# A nanobody against a Bacteroidota DUF3828 protein

The target is a DUF3828 domain-containing protein from Bacteroidota, possibly just one domain of it: MKNLYLITLILIAFSCNDKKEEKDFNENDKLIIENKKEPKTENVLSEEKTKIQLEDTTSKTYVALKFINDYVANSNKMKEQIGIIEWVNSNQDVSQEFKGELTKMIGDAYESEPEYGLGFDPIFDAQDYPDDGFKLAEFDSISNYLTVEAKTWKGFVIKMKIKEVNNKWLVDGCGVINIPKNKQAQR

The starting binder is a nanobody of 119 residues: QVQLVESGGGLVQPGGSLRLSCAASGSILSIFYIGWYRQAPGEQRESVASMYSEGYTKYADSVKGRFTISRDNAKNTVALQMNSLKPEDTAVYYCHAFDVDRTSAEHYWGQGTQVTVSS

The target's site is largely helical, taking in Y71, I84, I85 and a stretch from G100 to E111, with loops contributing K79, Q81, G83, P114 and F120 to P122. Numbering runs sequentially along each chain and follows no antibody scheme. All structures and binding effects here are computed, and would need confirming by experiment.

Each trial is compared with the template, the best design so far. The first template is the starting nanobody, which has no reliably modelled pose on the target.

## CDR2 and the neighbouring loops

In trial 1, predicted binding under E54->D + Y56->D is impaired. The pair shortens one CDR2 acid and replaces an aromatic ring with another acid. Neither template nor variant docks convincingly, so contacts cannot explain the loss.

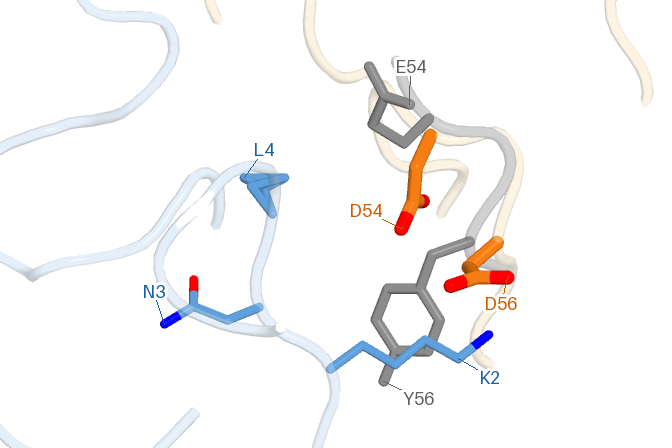
E54->D + Y56->D near target K2, N3 and L4, with the old binder laid onto the new pose; old side chains are gray, new ones orange and target residues blue. Each close-up shows one of several predicted models, with close polar atoms joined by dashes; the text counts only contacts that most of the models share.

When trial 2 introduces Y56->K + K58->R into the template, modelled binding is weakened. This makes CDR2 more positive, again at the cost of the Y56 ring. The pose stays uncertain, and the two effects cannot be separated.

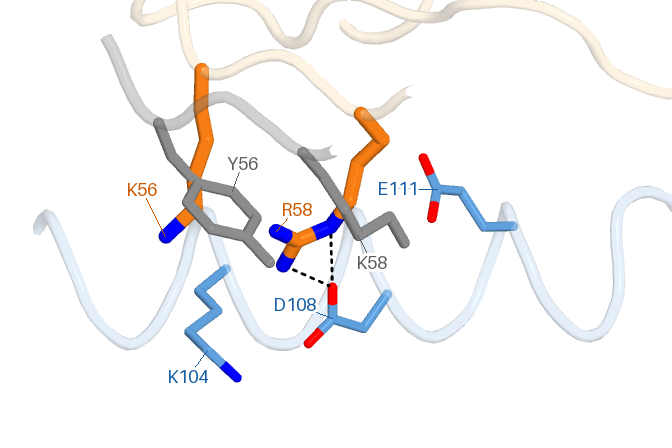
Y56->K + K58->R with target K104, D108 and E111.

Trial 3 is Y52->K + H107->L, and the predicted verdict is an impaired binder. A CDR2 ring becomes a flexible cation and a polar CDR3 residue becomes hydrophobic, with no dependable interface emerging.

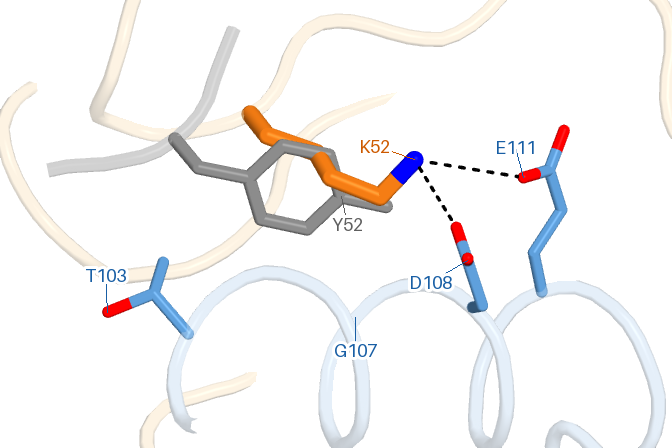
Y52->K with target T103, G107, D108 and E111.

For predicted binding, Y56->E + S104->Y in trial 4 is harmful. CDR2 loses a ring and CDR3 gains one, but the placement remains unresolved. Every replacement of Y56 so far has had a partner mutation, so the case for keeping it is circumstantial.

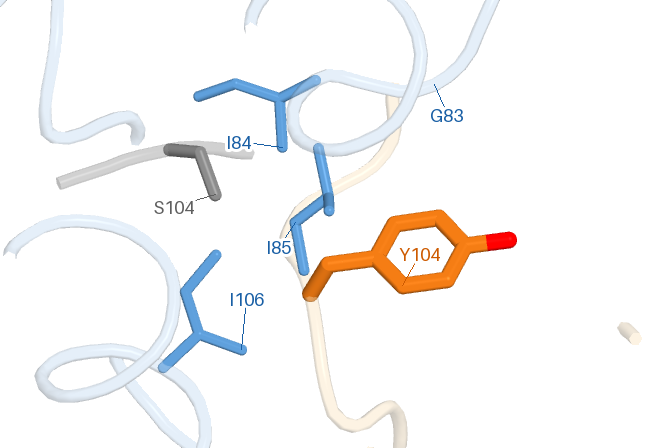
S104->Y near target G83, I84, I85 and I106, with the old binder laid onto the new pose.

## The CDR1 rings and the CDR3 tip

If the binder takes on Y33->Q, as in trial 5, its engagement is expected to be impaired. Glutamine can still hydrogen-bond but lacks tyrosine's broad, flat surface. That may matter, though there is no trustworthy pose to check it against.

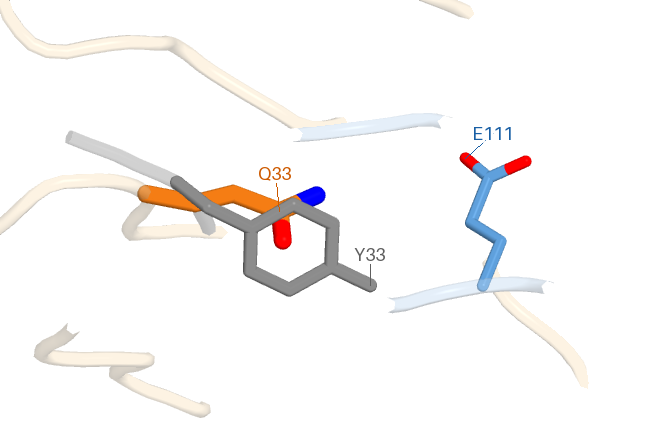
Y33->Q with target E111.

In trial 6, computed binding under F32->Y is reduced. Adding just a hydroxyl to this CDR1 ring hints that polarity is unwelcome here, but the docking is still too uncertain to show why.

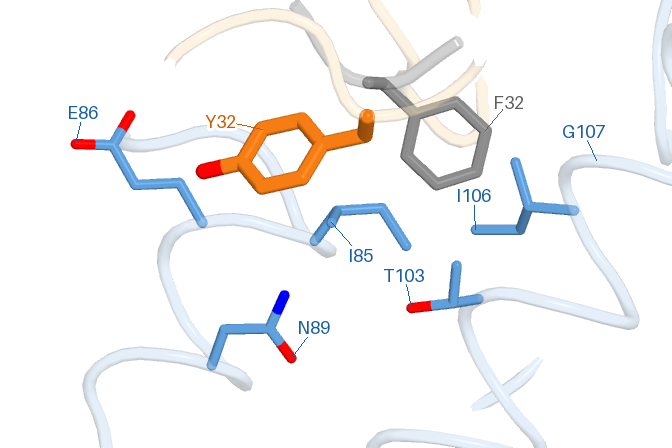
F32->Y with target I85, E86, N89, T103, I106 and G107.

When trial 7 introduces T103->W, predicted binding is improved, and a credible pose appears for the first time. The new CDR3 tryptophan only grazes target Q81 and Y110, so its contacts hardly account for the gain. Perhaps the bulky indole favors a loop shape that lets the rest of the binder settle. This variant becomes the template.

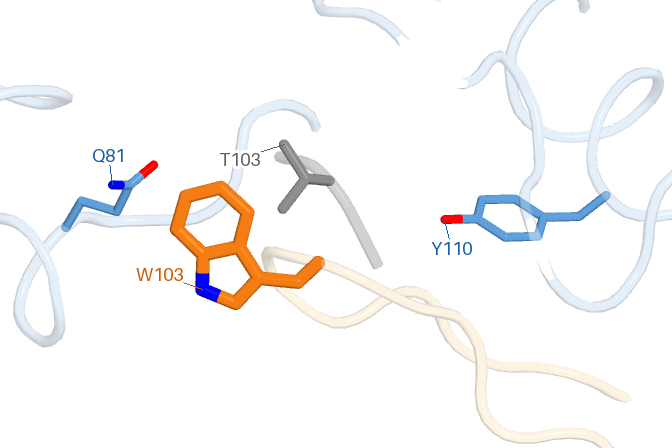
T103->W with target Q81 and Y110.

## The face along the target's T103 to E111 helix

Trial 8 is K58->H, and the prediction is a severely impaired binder. In the template, this CDR2 lysine forms salt bridges with target D108 and E111; with histidine, the binder no longer finds a convincing pose. Histidine is shorter, stiffer and mostly neutral, so it plausibly cannot present a polar group to those acids in the same way.

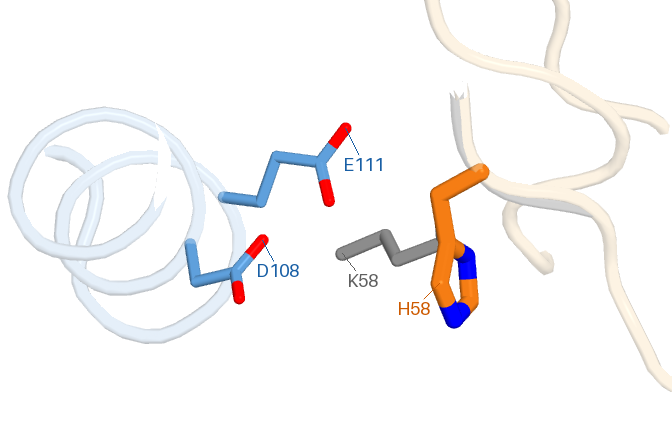
K58->H near target D108 and E111, with the variant laid onto the earlier design's pose.

For modelled binding, Y56->H + K58->L in trial 9 is very harmful. Binder Y56 had rested against target K104, beside the K58 salt bridges, and now the whole pose is in doubt. Leucine offers carboxylates no polar partner, which fits trial 8, although the smaller ring at 56 may share the blame.

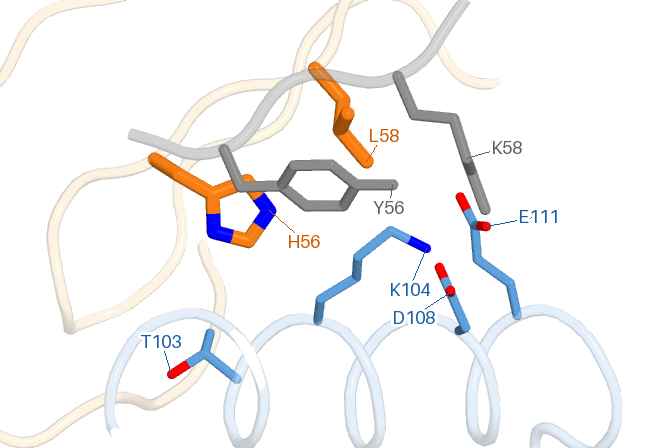
Y56->H + K58->L with target T103, K104, D108 and E111.

If the binder takes on R102->Q + A105->T in trial 10, its engagement is predicted to fall sharply. In CDR3, R102 had hydrogen-bonded to the backbone of target K79 and leaned on K79 and Q81, while A105 sat against target Y110. No reliable pose survives. Glutamine may fit that loop poorly, or branched threonine may crowd Y110; the pair cannot tell us which.

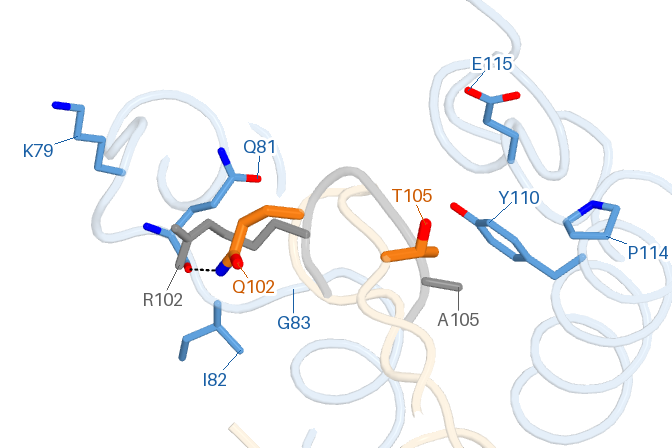
R102->Q + A105->T with target K79, Q81, Y110 and P114.

In trial 11, predicted binding under Y52->S + S104->R is greatly impaired, and the docking becomes uncertain. Binder Y52 had covered target T103 and G107 while hydrogen-bonding to both the backbone and side chain of D108. Serine has a hydroxyl but neither that reach nor that surface. Binder S104 only brushed target Y110, so I suspect the lost tyrosine, though the added arginine could also interfere.

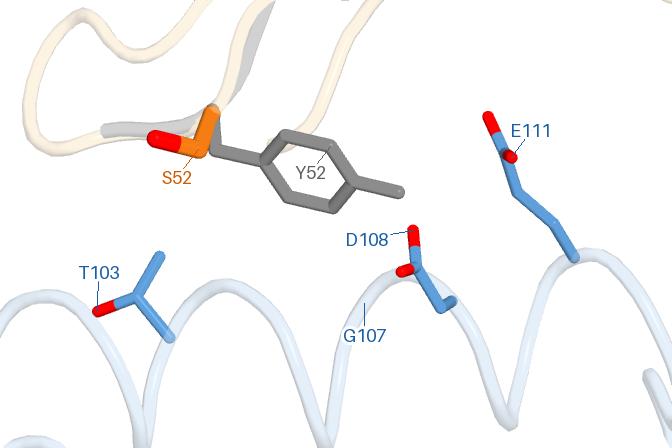
Y52->S near target T103, G107, D108 and E111, with the variant laid onto the earlier design's pose.

When trial 12 introduces F98->W, computed binding is much weakened. This CDR3 phenylalanine lies against target G107 and Y110, and the tryptophan variant has no dependable pose. Glycine lets a ring approach the helix closely, and that snug space probably cannot take an indole.

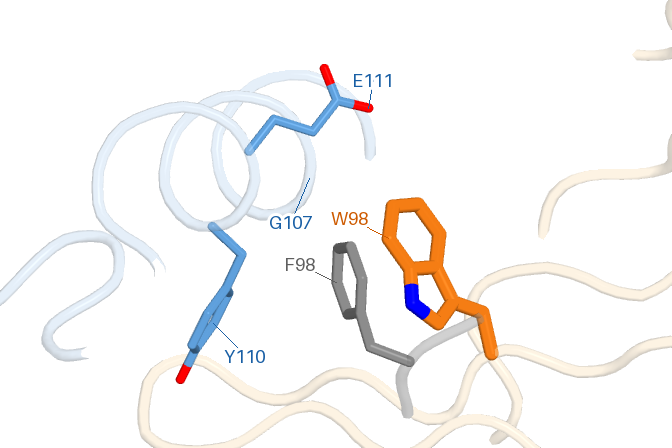
F98->W with target G107, Y110 and E111.

## The patch around target I84 and I106

Trial 13 is E54->N + R102->L, and the predicted verdict is an improved binder. N54 loses the glutamate's hydrogen bond to target N89 but stays against target T103. L102 leaves the arginine's contacts with target K79 and Q81, settling on I84, D121 and P122 and hydrogen-bonding through its backbone to Y110. Binder W103 also gains target G119 and F120.

Better nonpolar packing by CDR3 is a reasonable explanation, but removing the charge at 54 may contribute too. Both mutations pass into the template.

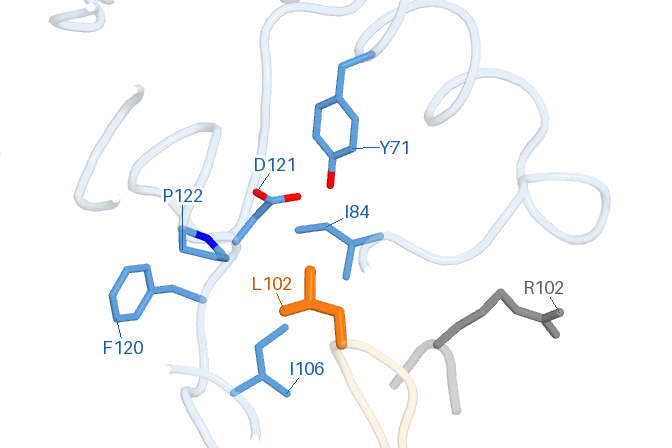
R102->L near target Y71, I84, I106, F120, D121 and P122, with the old binder laid onto the new pose.

For predicted binding, F32->L + S104->I in trial 14 is beneficial. Binder L32 keeps the phenylalanine's contacts with target I85 and G107 and trades T103 for I106, a good aliphatic match. Binder I104 only skims target Y110, losing the backbone hydrogen bond that the serine had come to make.

The CDR3 tip also rearranges. W103 gains target I84 and I106, while L102 picks up Q81 and gives up I84, D121 and its backbone bond to Y110. Seating the indole on two isoleucines may be the advantage, though neither mutation can be credited alone. Both are carried forward.

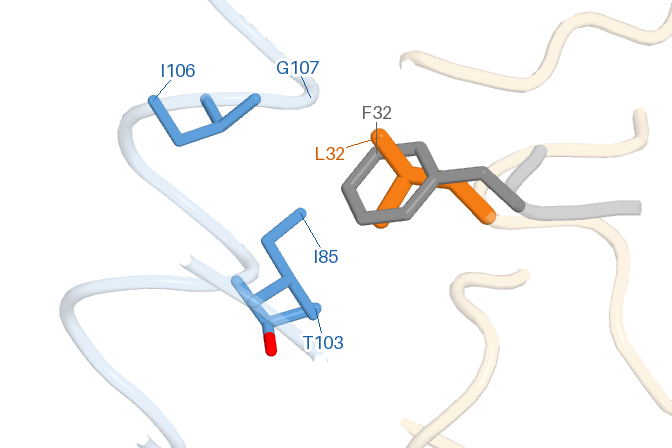
F32->L with target I85, T103, I106 and G107.

## Around target D108 and E111

If the binder takes on K58->Q in trial 15, its engagement is expected to be preserved. The salt bridges to target D108 and E111 give way to a hydrogen bond with D108. Positive charge therefore seems dispensable in this template, and a flexible polar side chain may be enough. Histidine and leucine were tried on an earlier template, which limits the comparison. With no clear gain, K58 stays.

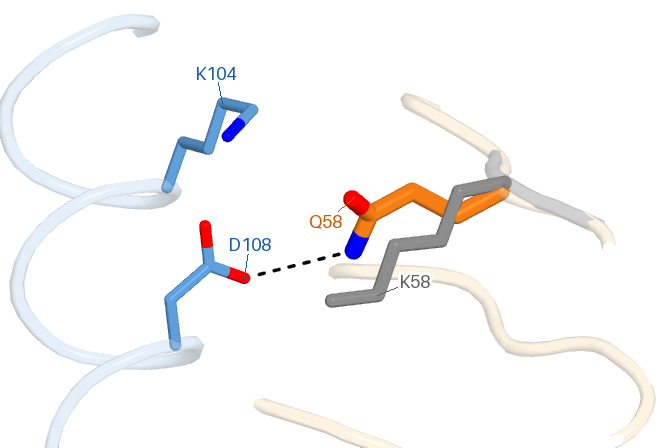
K58->Q near target K104 and D108, with the old binder laid onto the new pose.

In trial 16, modelled binding under L32->F + Y33->Q is impaired. The restored F32 keeps leucine's contacts and adds target T103, while Q33, like the tyrosine, touches and hydrogen-bonds to target E111. Elsewhere, binder S50 gains a hydrogen bond to E111 and binder F98 loses touch with it. These contacts offer little explanation for the decline, and the template is unchanged.

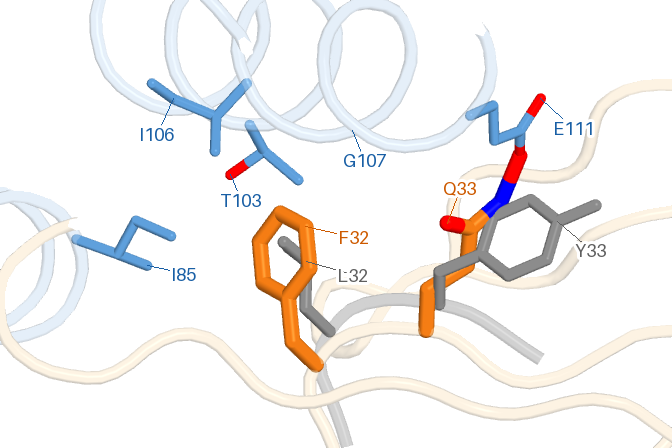
L32->F + Y33->Q with target I85, T103, I106, G107 and E111.

When trial 17 introduces S30->T + Y33->Q, predicted binding is weakened. Binder position 30 makes no lasting target contact with either side chain. Q33 loses the tyrosine's hydrogen bond and packing with target E111, merely brushing it and G107, and binder F98 again loses E111. Thinner cover over that glutamate is a plausible cause, and the variant is set aside.

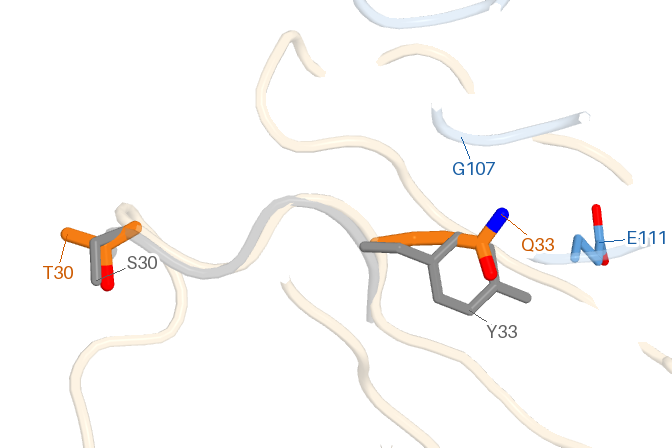
S30->T + Y33->Q with target G107 and E111.

Trial 18 is L29->S + Y33->Q, and the prediction is an equivalent binder. Neither residue at binder position 29 engages the target consistently, and Q33 again only grazes target G107 and E111. The tyrosine's hydrogen bond thus cannot be essential. Binder F98 keeps its E111 contact this time, and S29 may compensate indirectly, but that is conjecture. The template stays as it is.

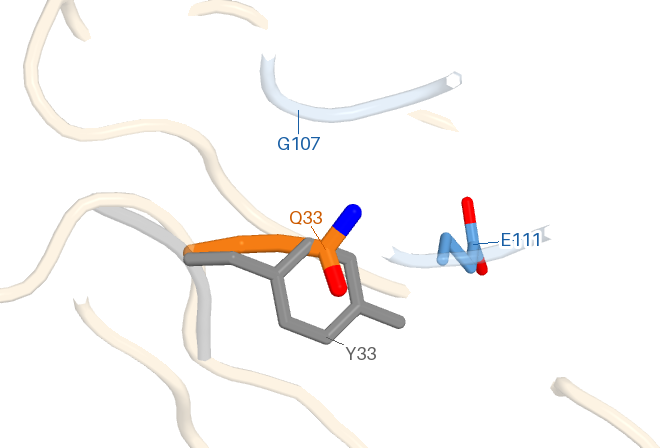
Y33->Q with target G107 and E111.

## The whole interface

The best design is the template from trial 14, carrying F32->L + E54->N + R102->L + T103->W + S104->I: QVQLVESGGGLVQPGGSLRLSCAASGSILSILYIGWYRQAPGEQRESVASMYSNGYTKYADSVKGRFTISRDNAKNTVALQMNSLKPEDTAVYYCHAFDVDLWIAEHYWGQGTQVTVSS

It is predicted to bind far better than the starting nanobody, with moderate confidence in the modelled interface.

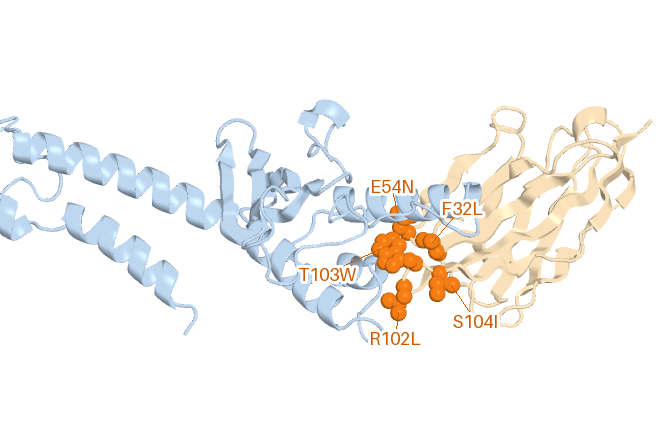
The final complex, with the target pale blue, the binder pale orange and side chains that differ from the start as orange spheres.

The predictions favor hydrophobic side chains over the target's isoleucines. Binder L32 covers target I85, I106 and G107, while W103 lies on I84, I106, D121 and P122 and hydrogen-bonds through its backbone to Y110. Beside it, binder L102 rests on target K79 and Q81. Only the tryptophan's benefit was isolated; the other four mutations arrived in pairs.

Along the target helix, the models favor closely fitting rings: binder Y52 over target T103, K104 and G107 with a hydrogen bond to D108, Y56 against K104, and F98 against G107, Y110 and E111. Binder V100 and A105 add compact packing on target Y110, and H107 reaches P114. The target's acids appear to want polar partners, with lysine or glutamine at binder 58 and hydroxyls from binder Y33, Y37 and S47 around E111.

The predictions argue against tryptophan at binder 98 and histidine at 58 and, less directly, against leucine at 58 or giving up Y52 or Y56. Tyrosine is also the safer choice at 33, where glutamine breaks even in just one combination.